Designing a Minibinder for LpqN

A methionine juts from an exposed strand of the target, the Mycolicibacterium lipoprotein LpqN, near the end of a helix. All complexes here are computer models, and every binding outcome is a prediction drawn from them.

Target sequence: MVPTPGTSAADEDCAPAAPPAVPVDVRIDDPKAPTVVVGAPEGWTTTPTPDGVTLTGPDGMSGTVTIAETALDPAAAFRGYADDLTASTTMSTMSLLPAETCGFSGQKLMGQLGGTVPDTVLYQARIVHVPGYLIAVYVEAPTGTTDFDAEAPVLTQGLQIGLP

Starting binder sequence: MAFFEIYLNPDPEEFEELHEKLTEVAPEAIERFGAKVSILTEPEDDSVLIIARFTLREEVDPEEVKRFIIEALKERGLLDIVRIEYYEEN

Computed backbone of the complex, before any changes:
């Protein structure tokens, strides 16, 4: 069941960002897994990985799209993701917003990871729980990267999900 | 593993100021105690919930960290508007 369009920018959550963003198909070698399409900003490159893709942007910006199997319900999966994201840092901030995506439970996360400048990075993520899997779109950049505020949302504003 | 959580519920118009003041506690906690600090913000009805978690190293005395936290919050005018909890878990 797809959500009814709400006629706002938030309803774009179930599609990759529009042109000039470039669609990136993401799949893993698991026929039961969902497929994902995200929009990458122009000039970003992508590299397949066993659990999705990595993306490389200018000025130290980078990202990942991962599709990971989970037996957890949405709340537990999201808590686990947040815990894992901050696990190796001495200082982190995280703003968390509910972010339904394609009718599925999801969250948007943003903040900083690190402990001291210059080791601190800015990040944004959109995570989405579908039956059996957690989809995560993650983008980061060194603190002070001026284009991050404009480019990160291109990846995290929305994505297309295909169920097998 | 042991940690303190500091809860703060600012109105939206106070959020930026109070978040910054709470965040300012973190550097000294990290330097003096080797603490790990994470600060979570999420919406809650008509307000914003901020939770700062200070995770302690095993060798650190929780009472010493508690005294530090109380004084740091007092210096920043936050002590009367936060709730402080202490937890132990593995």
């Amino acid at each position: 069941m797809v959500p009814t369009p709400g006629t706002s920018a938030a309803d774009e959550d179930c599609a990759p960002a529009a042109p000039p963003a470039v669609p990136v198909d993401v799949r893993i070698d698991d026929p039961k897994a969902p497929t994902v399409v995200v929009g990458a900003p122009e000039g970003w490159t992508t590299t397949p990985t066993p659990d999705g893709v990595t993306l490389t942007g200018p000025d130290g910006m980078s990202g990942t799209v991962t599709i990971a199997e989970t037996a957890l319900d949405p709340a537990a999966a999201f808590r686990g993701y947040a815990d894992d994201l901050t696990a190796s840092t001495t200082m982190s901030t995280m703003s968390l917003l509910p972010a339904e995506t394609c009718g599925f439970s999801g969250q948007k996360l943003m903040g900083q990871l690190g402990g001291t400048v210059p080791d601190t990075v800015l990040y944004q993520a959109r995570i989405v729980h579908v039956p059996g899997y957690l989809i995560a779109v993650y983008v980061e950049a060194p603190t002070g990267t001026t284009d991050f505020d404009a480019e990160a949302p291109v990846l995290t504003q929305g994505l297309q999900i295909g169920l097998p | 593993m042991a940690f303190f959580e500091i809860y703060l519920n600012p109105d939206p118009e106070e959020f930026e100021e109070l978040h910054e003041k709470l965040t300012e506690v973190a550097p000294e906690a990290i330097e003096r105690f080797g603490a790990k600090v994470s600060i979570l913000t999420e919406p809650e009805d008509d307000s914003v919930l901020i939770i700062a978690r200070f995770t302690l190293r095993e060798e650190v005395d929780p009472e010493e960290v508690k005294r530090f936290i109380i004084e740091a919050l007092k210096e920043r005018g936050l002590l009367d508007i936060v709730r402080i909890e202490y937890y132990e878990e593995n």

The 90-residue binder lays its second strand alongside target residues Thr90 to Leu96, pairing backbone to backbone, while its first helix covers the target's Met91. All mutations are in the binder. Each mutant is made from and compared with the working design, the best one so far.

1. Q: What do Val37→Phe, Leu40→Val and Glu42→Val, all in the pairing strand, do together? A: Predicted binding is much weaker. Phe37 keeps valine's contacts, but the shorter Val40 no longer reaches target Met94. Binder Ile39 trades target Met91 for Thr93, and other contacts with target Thr86 and Ser95 disappear. The fit may be disturbed along the strand, though no single mutation can be blamed.

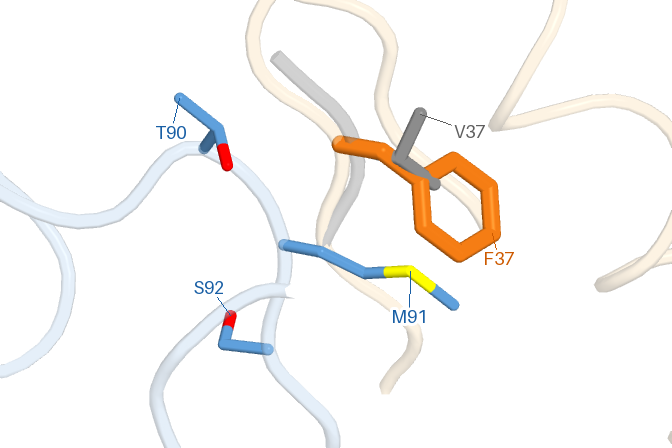
Val37→Phe near target Thr90, Met91 and Ser92, with the old side chain gray, the new one orange and target residues blue. Here and below, any dashes link polar atoms that lie close in one sampled model; the description keeps to bonds found in a majority of the models.

2. Q: How does the strand respond to Lys36→Gln, Val37→Gln and Ile39→Val? A: Predicted affinity falls sharply, and the model cannot place the binder reliably. Lys36 originally hydrogen-bonds to the target's backbone, while Val37 and Ile39 rest against target Met91. Losing charge and hydrophobic surface together is a plausible cause.

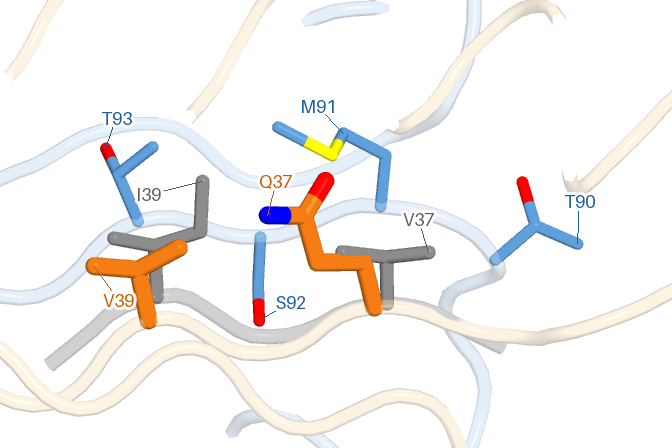
Ile39→Val and Val37→Gln, overlaid on the earlier design's pose, near target Thr90 to Thr93.

3. Q: What about Lys36→Ile alone? A: It is predicted to destabilize the complex. Lysine hydrogen-bonds to the backbone of target Thr86 and Ala87, at the helix end, and leans on Thr90. Isoleucine only grazes target Thr89 and Thr90. Carbonyl oxygens at a helix end generally welcome a positive donor, which isoleucine lacks.

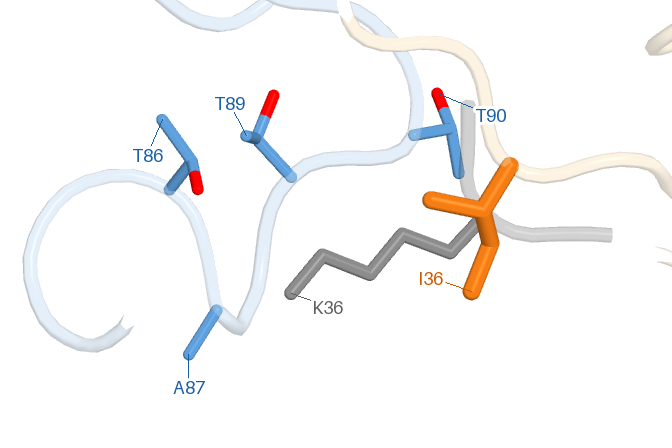
Lys36→Ile beside target Thr86, Ala87, Thr89 and Thr90.

4. Q: What follows from Ile30→Ser in the first helix, with Ile39→Asn and Thr41→Phe in the strand? A: Predicted binding is far weaker, with no dependable placement. Both isoleucines ordinarily touch target Met91, so polar replacements probably remove its hydrophobic cover. Phenylalanine also adds bulk where Thr41 meets target Ser95. The effects cannot be separated.

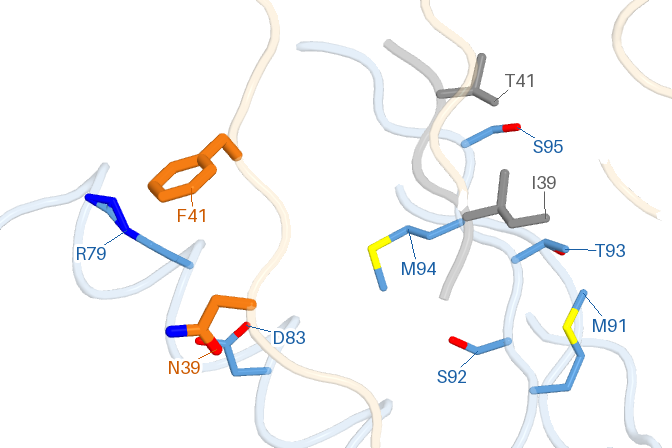
Ile39→Asn and Thr41→Phe, overlaid on the earlier design's pose, near target Arg79, Asp83 and Met91 to Ser95.

5. Q: How does a mutant carrying Lys36→Leu, Val37→Asn and Glu42→Asp fare? A: Predicted affinity drops steeply, and the binding position is uncertain. Leucine cannot make lysine's hydrogen bonds, and asparagine is both more polar than valine and less suited to a strand. Either could contribute, as could the change at Glu42, which only brushes target Leu96.

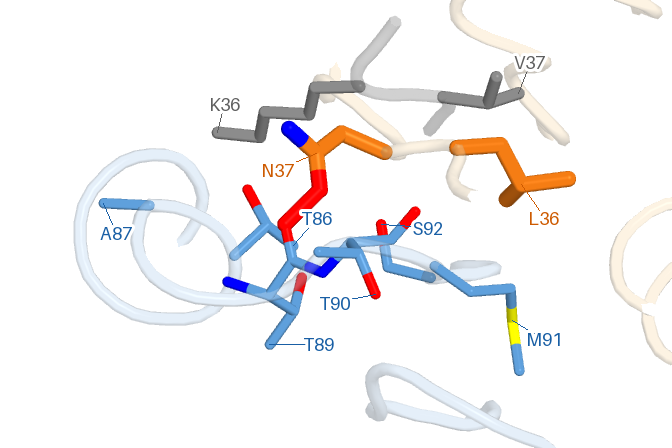
Val37→Asn and Lys36→Leu near target Thr86, Ala87 and Thr89 to Ser92.

6. Q: What is the effect of Lys36→Met? A: Predicted binding is weaker. Methionine is long enough to lie against target Ala87 and Ser88, but the hydrogen bonds to the helix end vanish, and binder Thr41 loses touch with target Ser95. Reach alone apparently cannot replace the charged tip.

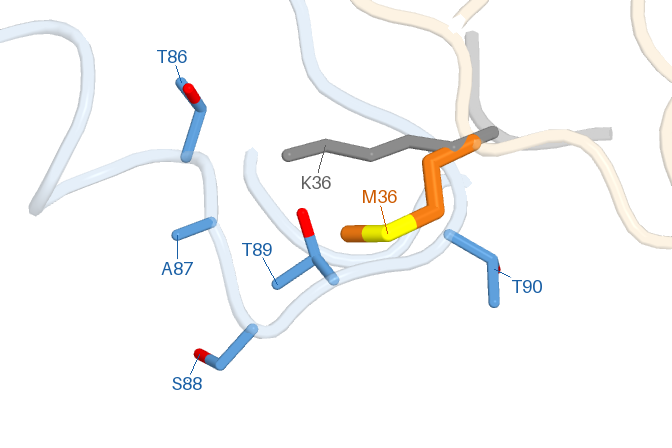
Lys36→Met beside target Thr86 to Thr90.

7. Q: And Lys36→Gly? A: This is predicted to destabilize the complex greatly. Glycine scarcely meets target Thr90, and a new salt bridge from binder Arg53 to target Asp83 does not compensate. Beyond giving up lysine's hydrogen bonds and packing, glycine may loosen the strand.

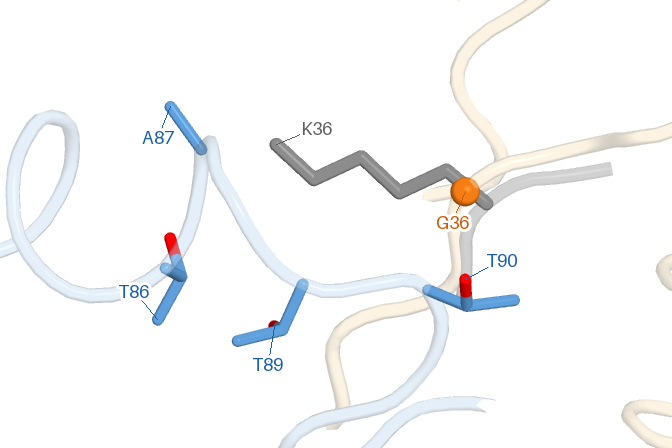
Lys36→Gly beside target Thr86, Ala87, Thr89 and Thr90.

8. Q: What happens with Glu42→Pro, late in the pairing strand? A: Predicted affinity falls a long way. The contacts do not explain this: both residues just skim target Leu96, and binder Ser38 and Pro43 even gain interactions. Proline's rigid ring and missing amide hydrogen may distort the strand.

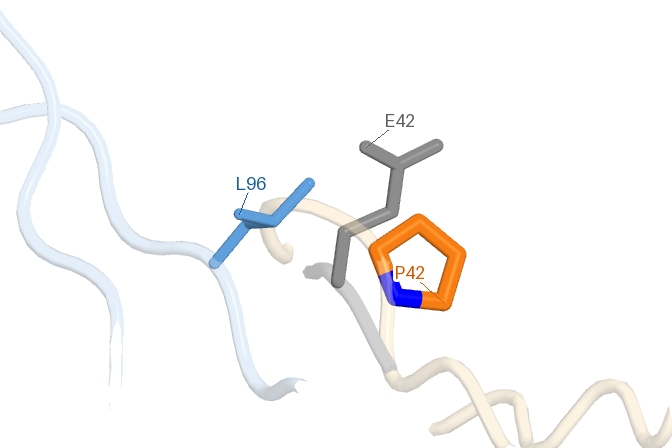
Glu42→Pro next to target Leu96.

9. Q: What does Ile39→Thr do at the middle of the strand? A: The mutant is predicted to bind more weakly. Threonine preserves the backbone bonds to target Ser92 and Met94, but touches Thr93 instead of Met91. Binder Val37 also leaves Met91, and Lys36 loses its bond to target Ala87. A smaller, polar side chain seems to support this patch less well.

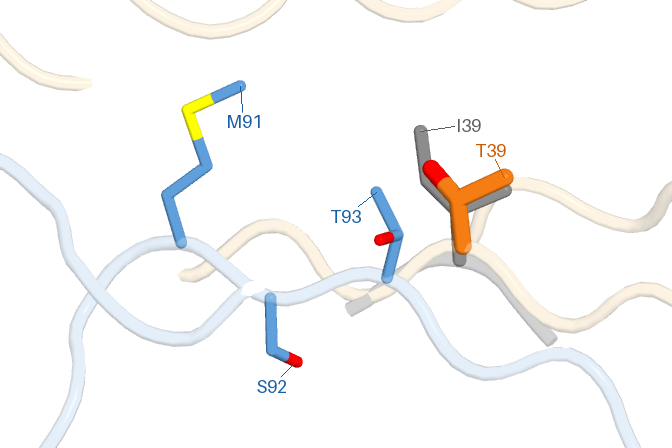
Ile39→Thr near target Met91, Ser92 and Thr93.

10. Q: What comes of Thr41→Ser, with Ile69→Leu and Val82→Glu away from the interface? A: Predicted binding is essentially unchanged, so the working design stays. Serine retains the backbone bonds to target Met94 and Leu96 and hydrogen-bonds to Ser95, which threonine rests against. Binder Ile30 loses contact with target Met91. Either small hydroxyl side chain appears acceptable at position 41.

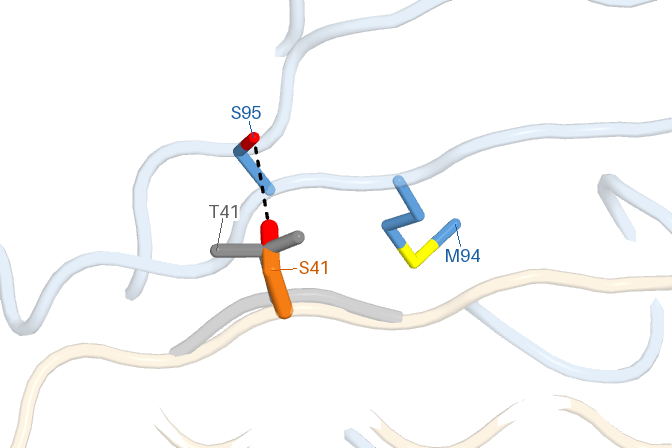
Thr41→Ser beside target Met94 and Ser95.

11. Q: How does Ile30→His affect the complex? A: Predicted binding is much weaker. Isoleucine covers target Thr90 and Met91, whereas histidine contacts only Thr90. Binder Val37 and Ile39 lose Met91 too, suggesting that the polar ring disrupts the whole hydrophobic cluster.

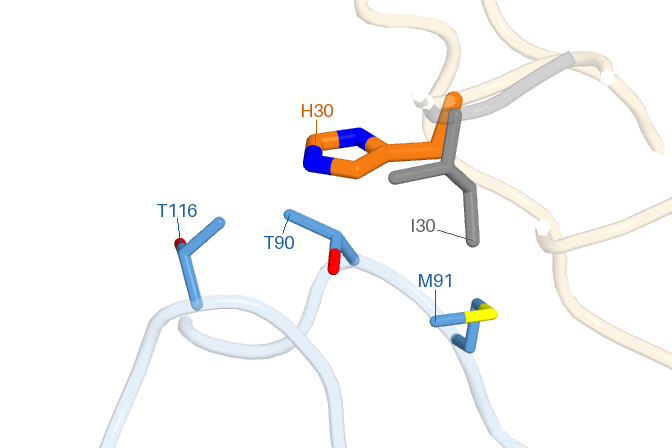
Ile30→His near target Thr90, Met91 and Thr116.

12. Q: What results from Thr23→Ser, Ile30→Leu and Ile39→Val? A: Predicted affinity declines severely, and no trustworthy arrangement emerges. All these positions lie by target Met91, although Thr23 hardly touches it. The substitutions are chemically mild, so their joint cost may reflect a need for close shape matching.

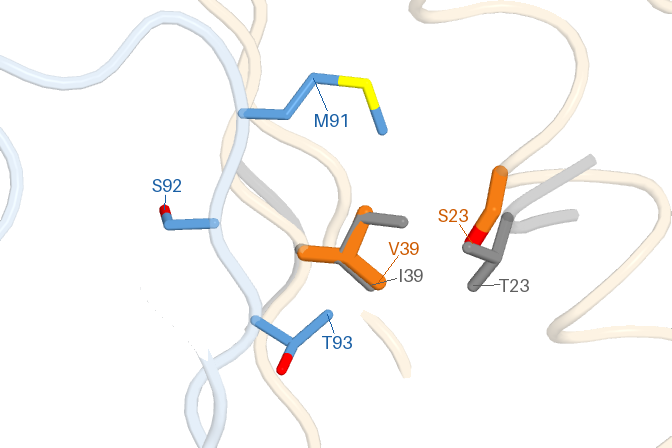
Ile39→Val and Thr23→Ser near target Met91, Ser92 and Thr93.

13. Q: What do Phe15→Tyr in the first helix, Leu40→Glu in the pairing strand and Val48→Ile in the next strand do? A: Predicted binding is stronger, and all three mutations enter the working design. Leu40 lies against target Met94 and Leu96; glutamate gives up Met94, keeps Leu96 and forms a salt bridge with target Arg79. Tyr15 only brushes target Ser95, and Ile48 makes no lasting target contact. The salt bridge is a likely contributor, but its effect is not isolated.

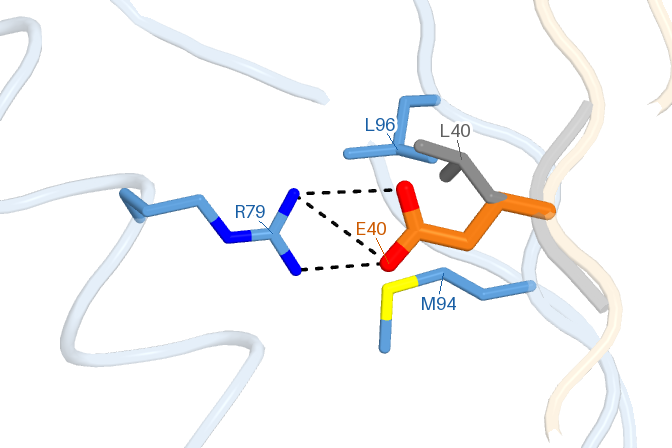
Leu40→Glu near target Arg79, Met94 and Leu96.

14. Q: How do Ala26→Leu and Pro27→Leu in the first helix combine with Glu40→Ile? A: They are predicted to destabilize the complex substantially. Ile40 still touches target Leu96 but cannot pair with Arg79. Leu26 loses alanine's contact with target Met91, and Leu27 takes it up. The missing charge, a rearranged helix or both could be responsible.

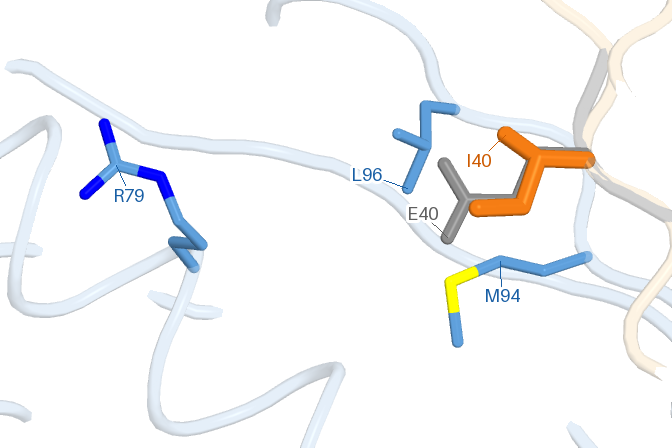
Glu40→Ile near target Arg79, Met94 and Leu96.

15. Q: What is the result of Ser38→Asp in the pairing strand? A: Predicted affinity rises, and the mutation joins the working design. Serine barely reaches target Ser92, while aspartate hydrogen-bonds to it. Binder Lys36 gains a hydrogen bond to target Thr89, though Val37 slips off Met91. The improved polar contacts seem to outweigh that loss.

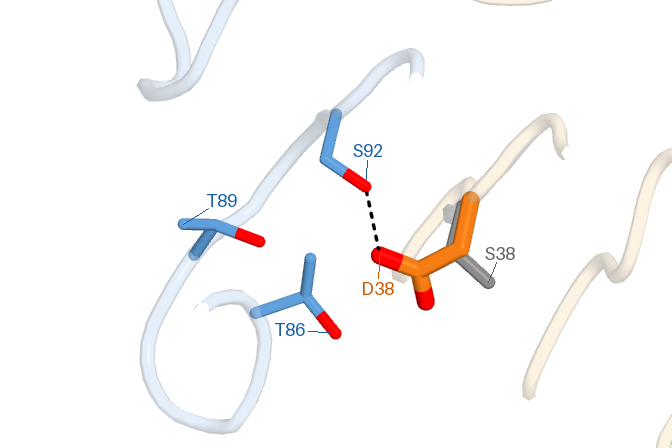
Ser38→Asp near target Thr86, Thr89 and Ser92.

16. Q: What happens with Ala26→Lys, Val37→Leu and Glu40→Trp? A: Predicted binding is far weaker, and the model finds no convincing fit. Lysine brings length and charge where alanine meets target Met91, leucine reshapes a backbone-pairing residue, and tryptophan cannot form the salt bridge to target Arg79. Their individual costs are unknown.

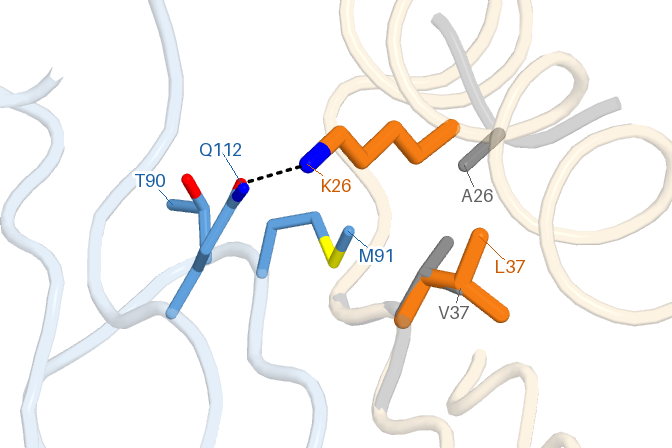
Val37→Leu and Ala26→Lys near target Thr90, Met91 and Gln112.

The best design overall is mutant 15, which carries Phe15→Tyr, Ser38→Asp, Leu40→Glu and Val48→Ile. Its predicted binding is much stronger than the starting design's, and its interface is modeled with confidence.

Final binder sequence: MAFFEIYLNPDPEEYEELHEKLTEVAPEAIERFGAKVDIETEPEDDSILIIARFTLREEVDPEEVKRFIIEALKERGLLDIVRIEYYEEN

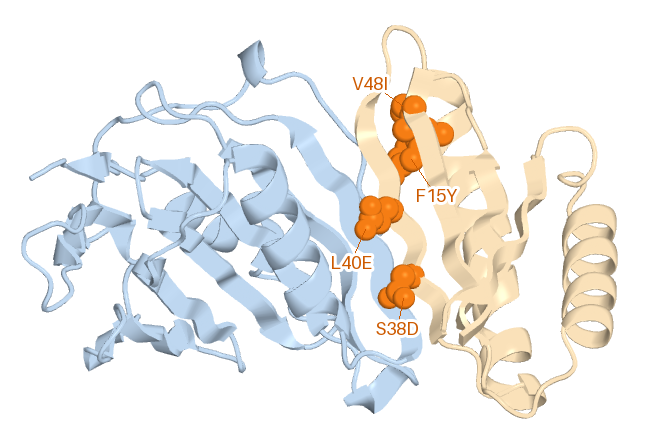
The final complex, with the target pale blue, the binder pale orange and side chains that differ from the start as orange spheres.

For this target, the predictions favor an intact binder strand whose residues 37, 39 and 41 pair with the backbone of target Thr90, Ser92, Met94 and Leu96. Valine suits 37, isoleucine 39, and threonine or serine 41. Binder Ala26 and Ile30 give target Met91 a hydrophobic cover, and Pro43 rests on target Leu97 and Pro98.

The predictions also favor charged side chains along that strand: lysine at 36 for the target's helix end and Thr89, aspartate at 38 for target Ser92 and, less certainly, glutamate at 40 for target Arg79, despite the like charge of nearby target Asp83. They argue against hydrophobic residues or glycine at 36, polar replacements at 30 or 39, and proline at 42.